The site on this target, an EfeO-type cupredoxin-like domain-containing protein from Marinomonas, posed a problem of mixed chemistry. Its strands and loops carried carboxylates alongside aromatic and aliphatic side chains, and covering such a surface risks stripping water from charges that are then left without partners.

Target sequence: MPLRNLLLAILFSSACLPAYAERLVLQLTLTPTGFSPKQLTVPANKRIQIKLVNKTQQVAELESYDMKFEKIAVPNGDISVFTGPLKAGKYTFFNDYSDHVTGTVIVKKP

Starting antibody Fv: VH: EVQLVQSGAEVKKPGESLKISCKGSGYIYENDKIAWVRQMPGKGLEWMGMILLFVSSSRYSPSFQGQVTISADKSITTAYLQWSSLKASDTAMYYCARTAKDGASYLHYWGQGTLVTVSS VL: DIVMTQTPLSSPVTLGQPASISCRSSQSLQFSEELNRLSWLQQRPGQPPRLLIYKASDRASGVPDRFSGSGAGTDFTLKISRVEAEDVGVYYCMQYKYSPYTFGGGTKVEIK

Predicted starting complex, target first:
């Protein structure tokens, strides 16, 4: 087999690595009085990671229907949930394992 | 297909203990909840409480707190409802119900019911 | 506890005619503008309950499109566009926003 055929079969892939796309990392704490902060503000069209620390003695479930995540945080545990890119608007998250414990993500217009 | 199979009907006397079961199909997913619902003869539905199977964490309606124990055996995807001392007023149909995997609906799948009769 | 009030208590309906069931909660069930923690269940005679509607308006898989849910906040409605013989039973609304989760008293749908 001529060496010229081998050289023609080598295709350079100049694909950009997906990891260069920046993700917004938001900090969130659950205390016995609820989420802190209760409102997170972010720009539109960003990938979002929400880091939750459960500073309670109860199991918590960080959930959002409109951001499409659901994850359990054991007492004193840390979790992350991922969402976005999101259009401008107001999005709700909550602790499904506790009454009246809600928070919001406000996504600003570009 | 998700199935919930409950243990068979029970006839008991006041003061006796009882443990009934609800076996789910498949393995446990993170948001997997089984609730217990009471229906007294000729009456409506009452939420008794639930267990989050993944971490075996139970929550109770205040009306049932201290009256029953909700537990699970994760190795066989089974939830339990227990009484330490039955009363005649515990005579009812008991249903279990399970959350869908996507978490969008609560009490999506229902067991066939377990009739518990407590009489002298 | 959130009180769930259903009306009517009994709904005799001619086959092929619509039925409408109302459910009112003592507190808002709304988490967001279009997200309400309200379900509708059907219990046919001698059978366990069956989920019809969740999130106030979303039909569960396998539920015929003659069933529709609407409403928000404290006022919710289940409609059956054309009642069939198999629709006989008791219908319950249920809130799942605040523990303890609570049911309405039920509405019996019958063919007259």
């Amino acid at each position: 087999m001529p060496l010229r055929n081998l050289l023609l079969a080598i295709l350079f892939s100049s694909a950009c690595l997906p990891a260069y796309a920046e993700r917004l990392v938001l900090q969130l704490t659950l205390t016995p009085t609820g989420f802190s902060p209760k409102q997170l503000t972010v720009p539109a069209n960003k990938r979002i990671q929400i880091k939750l620390v459960n500073k309670t003695q109860q199991v918590a479930e960080l959930e959002s229907y409109d951001m499409k995540f659901e994850k359990i945080a054991v007492p004193n545990g840390d979790i992350s949930v991922f969402t976005g890119p999101l259009k401008a608007g107001k999005y709700t998250f909550f602790n499904d394992y506790s009454d009246h414990v809600t928070g919001t993500v406000i996504v600003k217009k570009p | 297909e998700v199935q919930l199979v409950q243990s068979g009907a029970e006839v008991k006397k006041p003061g006796e203990s009882l443990k009934i079961s609800c076996k789910g199909s498949g393995y446990i997913y993170e948001n997997d909840k089984i609730a217990w619902v009471r229906q007294m003869p000729g009456k409506g539905l009452e939420w008794m409480g639930m267990i989050l199977l993944f971490v075996s964490s139970s929550r109770y309606s205040p009306s049932f707190q201290g009256q029953v124990t909700i537990s699970a055996d994760k190795s066989i995807t089974t939830a339990y409802l227990q009484w330490s001392s039955l009363k005649a007023s515990d005579t009812a149909m008991y249903y279990c119900a399970r959350t869908a995997k996507d978490g969008a609906s609560y009490l999506h799948y229902w067991g066939q019911g377990t009739l518990v009769t407590v009489s002298s | 506890d959130i009180v769930m009030t259903q009306t009517p208590l009994s709904s005799p309906v001619t086959l092929g005619q619509p039925a409408s069931i109302s459910c009112r909660s003592s507190q808002s069930l709304q988490f967001s503008e279009e997200l309400n923690r309200l379900s509708w269940l059907q219990q046919r005679p001698g059978q366990p309950p069956r989920l019809l509607i969740y999130k106030a308006s979303d039909r569960a898989s396998g539920v015929p499109d003659r069933f529709s849910g609407s409403g928000a906040g404290t006022d919710f409605t289940l409609k059956i566009s054309r009642v069939e013989a198999e629709d006989v039973g008791v219908y319950y609304c249920m809130q799942y926003k605040y523990s303890p989760y609570t049911f309405g008293g039920g509405t019996k749908v019958e063919i007259k």

All complexes were modeled, and every binding outcome is a prediction from them, not a measurement. Numbering runs sequentially along each chain and follows no antibody scheme.

Round 1 made heavy-chain S57D in CDR-H2, and the variant's predicted hold on the target was stronger. The starting design had no reliable placement, whereas the aspartate lay against target V59 and Y97 and hydrogen-bonded with Y97, including through the backbone. A carboxylate is a strong hydrogen-bond acceptor and may have helped anchor the loop. This variant became the parent, the best design so far and the basis for further substitutions.

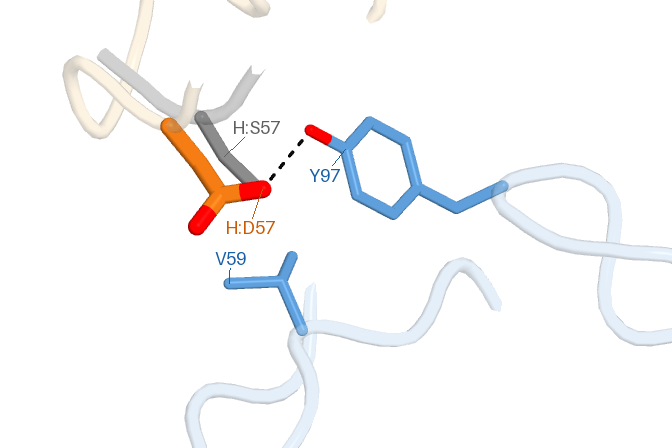
Heavy-chain S57D beside target V59 and Y97, with the old side chain gray, the new one orange and target residues blue. The close-ups each come from a single predicted structure, whose polar contacts are dashed; the text goes by what most predictions agree on, which may be fewer bonds.

Round 2 tried light-chain Y98F in CDR-L3, for which predicted binding was probably indistinguishable from the parent's. The tyrosine had rested against target D99, and the phenylalanine rested against target H100 instead. The hydroxyl appeared dispensable as long as a ring still met this loop. The parent was kept.

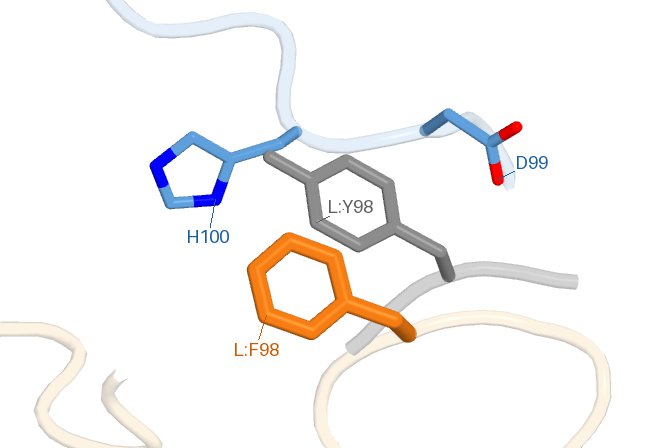
Light-chain Y98F with target D99 and H100.

Round 3 combined heavy-chain S58G with light-chain S99N and ranked about level with the parent for predicted binding. The heavy-chain serine had only grazed target Y97, while the light-chain serine had made a backbone hydrogen bond to target D99. Neither replacement kept a consistent contact, and heavy-chain E30 lost its hydrogen bond to the backbone of target I72. These interactions seemed to matter little. Neither substitution was retained.

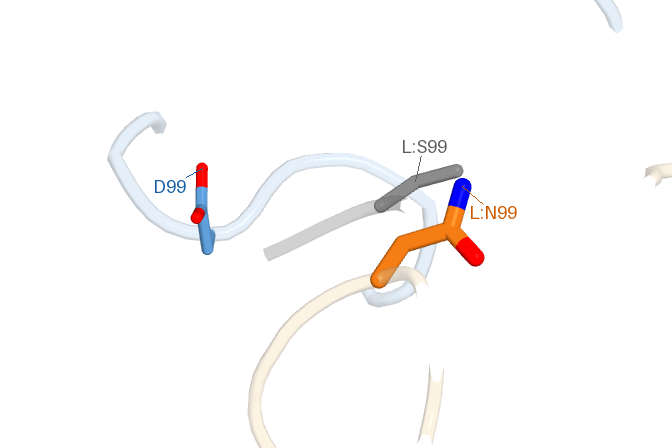
Light-chain S99N with target D99.

Round 4 paired light-chain Y98N and S99E, which impaired predicted binding. Both original residues had contacted target D99, and the variant could not be placed reliably. Losing the ring or bringing a carboxylate near that aspartate could each have been costly, but the pair did not separate these explanations. The parent stood.

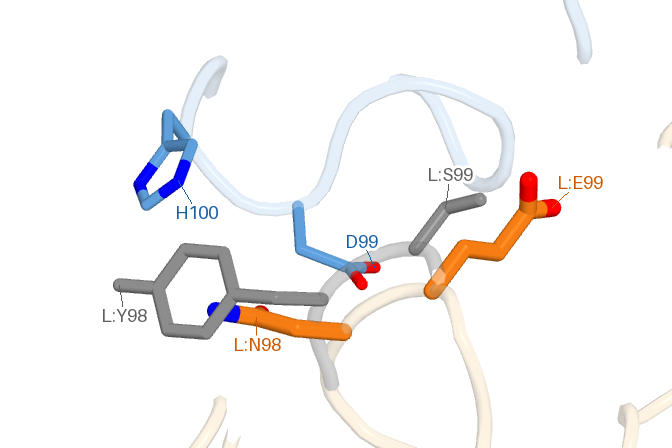
Light-chain Y98N and S99E with target D99 and H100.

In round 5, heavy-chain N31K in CDR-H1 made for an essentially unchanged binder in the prediction. The asparagine had touched and hydrogen-bonded to target E70. The lysine lay against target E61 and E70 and formed salt bridges with E61, E63, E70 and D96. The cost of desolvating and ordering a flexible charged side chain may have offset that attraction. It was not carried forward.

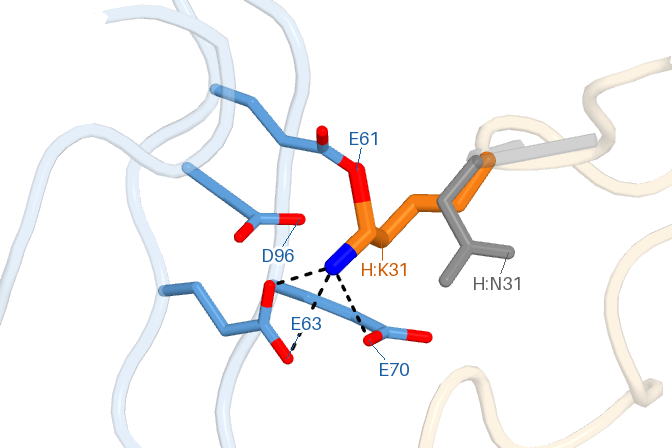
Heavy-chain N31K with target E61, E63, E70 and D96.

Round 6 introduced light-chain F31I in CDR-L1, and the modeled hold on the target was stronger. The phenylalanine had sat against target F94 and T102, whereas the isoleucine met target H100. Elsewhere, heavy-chain M50 gained contact with target Y97, heavy-chain F54 reached target I72, and heavy-chain G103 formed a backbone hydrogen bond to target Y65. The smaller branched side chain may have let the whole Fv seat more closely. This variant became the parent.

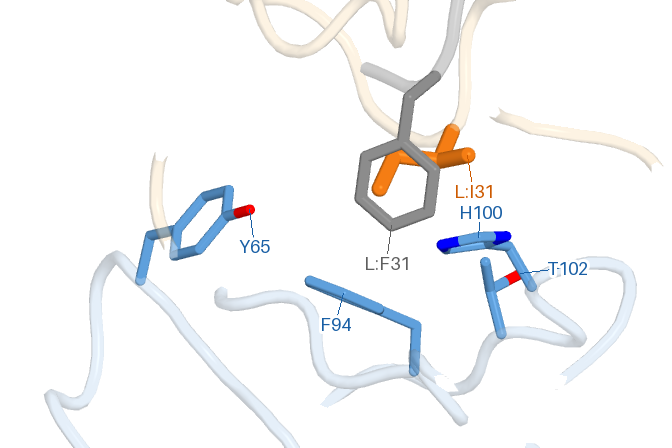
Light-chain F31I with target Y65, F94, H100 and T102.

Round 7 tested light-chain S32R with L35D, and predicted binding was probably looser than the parent's. The serine had touched target T92; the arginine hydrogen-bonded to it and leaned on target Y65. The aspartate only skimmed Y65, which the leucine had covered. Heavy-chain V55 gained contact with target I72, but light-chain R37 lost its packing against target H100. Either added bulk or lost nonpolar cover could have been responsible, and both substitutions were dropped.

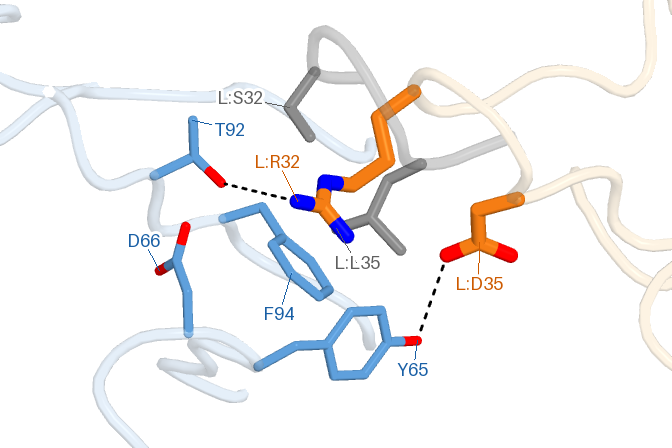
Light-chain S32R and L35D with target Y65, D66, T92 and F94.

In round 8, heavy-chain R59Y in CDR-H2 ranked far below the parent for predicted binding. The arginine had lain along target Y97 and hydrogen-bonded to the backbone of target V59 and Y97. With tyrosine, no dependable binding arrangement emerged. A rigid phenol presumably could not match the reach and hydrogen-bond donation of arginine, which stayed.

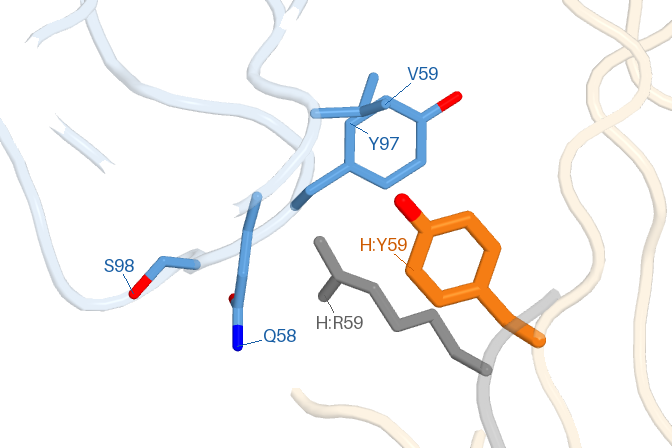
Heavy-chain R59Y with target Q58, V59, Y97 and S98.

Round 9 made the reversion heavy-chain D57S, which impaired predicted binding. The serine kept the packing against target V59 and Y97 and the backbone hydrogen bond, but lacked the aspartate's additional hydrogen bond to Y97. Heavy-chain R59 also lost its bond to the target V59 backbone, and light-chain R37 no longer packed against target H100. The carboxylate therefore seemed both to hold the tyrosine and to organize the nearby heavy-chain arginine. Aspartate was retained.

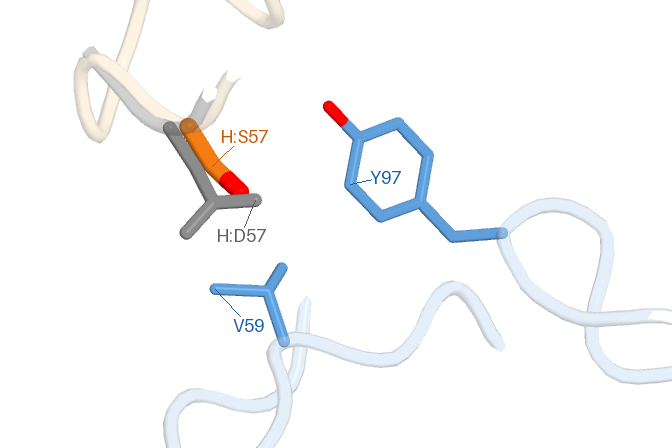
Heavy-chain D57S with target V59 and Y97.

In round 10, heavy-chain K33L in CDR-H1 made for a much worse predicted binder. The lysine had formed salt bridges with target E61 and D96 while resting against Y97, and the leucine variant had no trustworthy placement. Leucine offers hydrocarbon but no charge, so it probably left those carboxylates without a partner. The parent was unchanged.

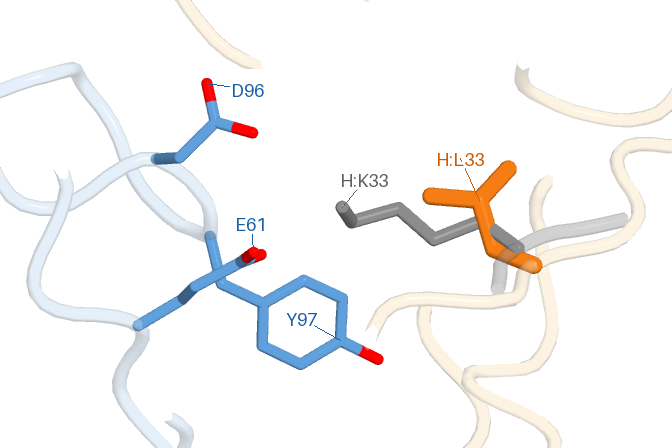
Heavy-chain K33L, laid onto the earlier design's pose, with target E61, D96 and Y97.

Round 11 made heavy-chain L52V in CDR-H2, and the computed hold on the target was weaker. Leucine had spanned target I72 and Y97, but valine reached only Y97. Heavy-chain K33 lost its packing against target Y97, heavy-chain F54 left target I72, and heavy-chain D57 lost its backbone hydrogen bond. Although light-chain Y98 gained contact with target H100, the shorter side chain apparently loosened the surrounding cluster. Leucine stayed.

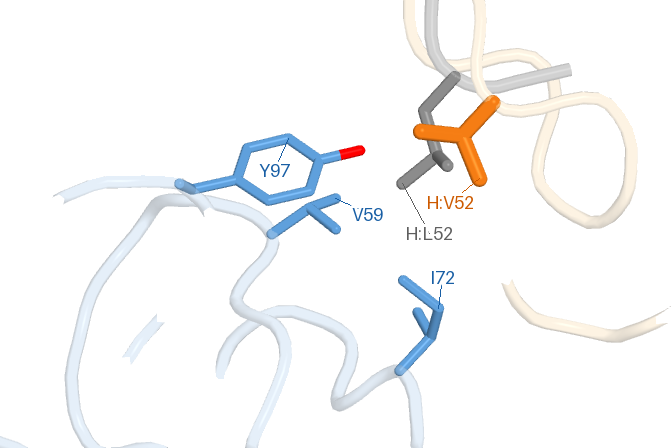
Heavy-chain L52V with target V59, I72 and Y97.

Round 12 tried heavy-chain E30G in CDR-H1, with predicted binding probably no different from the parent's. The glutamate had lain against target K71 and I72 and hydrogen-bonded to the I72 backbone, whereas glycine merely brushed I72. Such contacts may be worth little where water competes for them. The parent was kept.

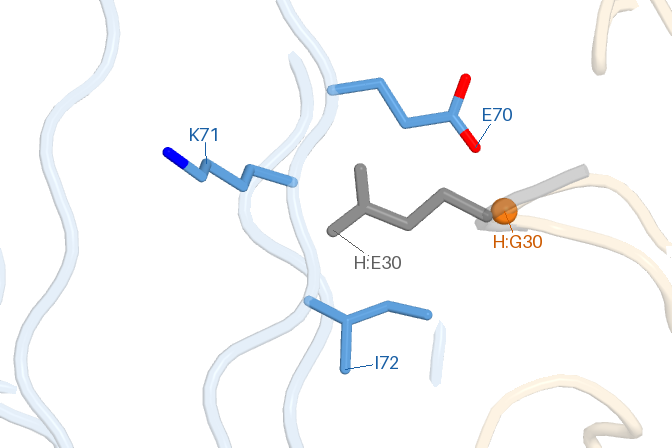
Heavy-chain E30G with target E70, K71 and I72.

Round 13 combined heavy-chain R59V with light-chain I31M and ranked far lower than the parent for predicted binding. The arginine had bonded to the backbone of target V59 and Y97, and the isoleucine had touched target H100. The variant could not be positioned with confidence. Round 8 made loss of the arginine the likelier cause, although the methionine was not tested alone. Both were discarded.

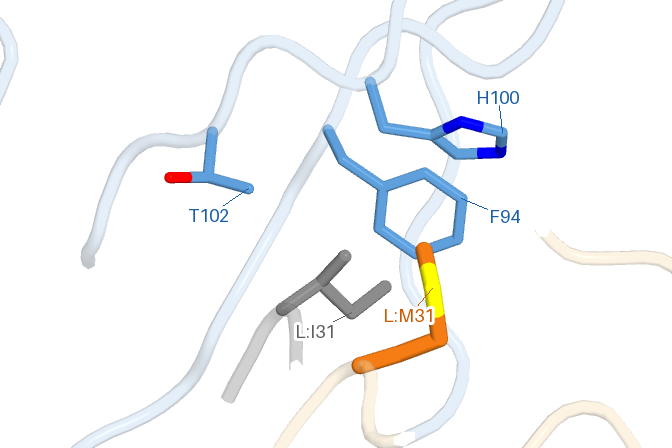
Light-chain I31M with target F94, H100 and T102.

Round 14 examined light-chain S32L, which impaired modeled binding. Serine had touched only target T92, and leucine extended to F94 and T102 as well. However, heavy-chain K33 lost its salt bridge to target D96, heavy-chain F54 its contact with target I72, and heavy-chain G103 its backbone bond to target Y65. Bulk here may have shifted the heavy chain off its contacts, and a preference for a small residue would also fit round 7. Serine was retained.

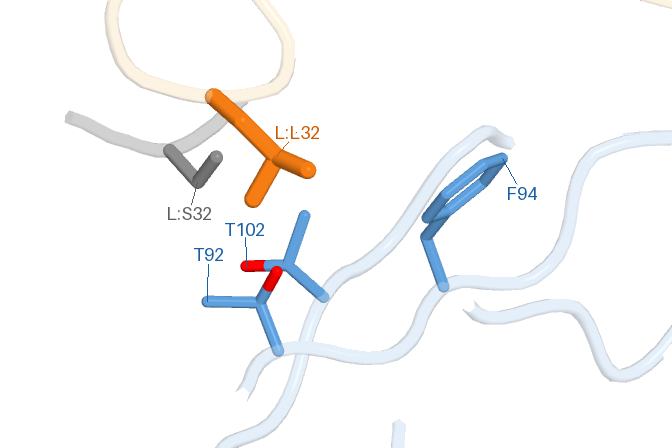
Light-chain S32L with target T92, F94 and T102.

In round 15, heavy-chain N31G together with light-chain Y96N made for a better predicted binder. The glycine gave up the hydrogen bond to target E70 and only lightly touched target E61, E70 and I72. Light-chain position 96 grazed target H100 both before and after. Meanwhile, heavy-chain E30 gained contact with target E70, and heavy-chain V55 with target I72. The substituted residues' own contacts did not explain the gain. Smaller side chains may have let their neighbors settle, but neither substitution could be credited alone. Both entered the parent.

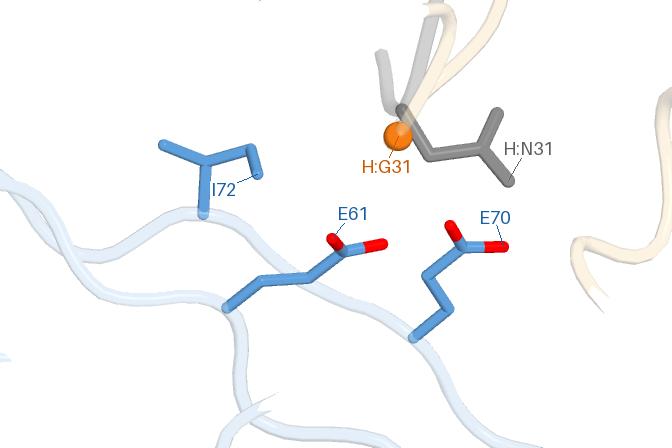
Heavy-chain N31G with target E61, E70 and I72.

Round 16 made heavy-chain E30D, and the expected hold on the target was about the same. Glutamate had rested against target E70, K71 and I72 and bonded to the I72 backbone, while the shorter aspartate scarcely reached them. As with glycine earlier, these contacts appeared expendable. The parent was kept.

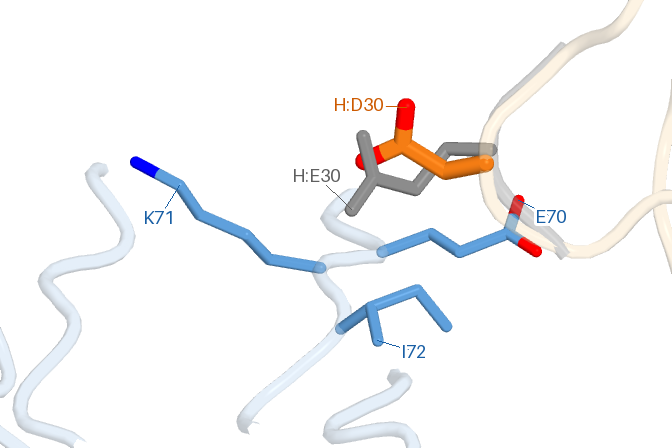
Heavy-chain E30D with target E70, K71 and I72.

The best design overall came from round 15 and carried heavy-chain N31G and S57D with light-chain F31I and Y96N. It ranked far above the start for predicted binding, and its interface was modeled with moderate confidence.

Final design: VH: EVQLVQSGAEVKKPGESLKISCKGSGYIYEGDKIAWVRQMPGKGLEWMGMILLFVSDSRYSPSFQGQVTISADKSITTAYLQWSSLKASDTAMYYCARTAKDGASYLHYWGQGTLVTVSS VL: DIVMTQTPLSSPVTLGQPASISCRSSQSLQISEELNRLSWLQQRPGQPPRLLIYKASDRASGVPDRFSGSGAGTDFTLKISRVEAEDVGVYYCMQNKYSPYTFGGGTKVEIK

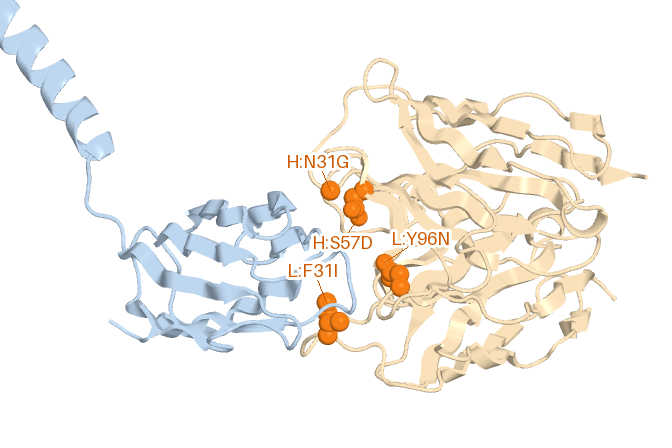
The whole final complex, with the target pale blue, the binder pale orange and the side chains that differ from the start as orange spheres.

The predictions favored a binder that surrounded target Y97 and paired the nearby acids. On the heavy chain, that meant lysine at 33 for target E61 and D96, leucine at 52 to span target I72 and Y97, aspartate at 57 to hydrogen-bond with Y97, and arginine at 59 to reach the target backbone. Heavy-chain M50, V55 and G103 added contacts, and light-chain R37 engaged target Y65, D96 and H100, though none of these was varied.

On the light chain, the predictions favored isoleucine over phenylalanine at 31, where it touched target F94 in the final model, and a small residue at 32. Paired substitutions gave more tentative support to light-chain L35 against target Y65, an aromatic ring at light-chain 98, and heavy-chain G31 together with light-chain N96. Heavy-chain 30 tolerated both replacements tried. The changes to avoid were removing heavy-chain K33 or R59, shortening heavy-chain L52, enlarging light-chain S32 and possibly placing an acid beside target D99. Extra salt bridges or packing at one position did not by themselves improve predicted binding, which seemed to depend more on both chains seating together.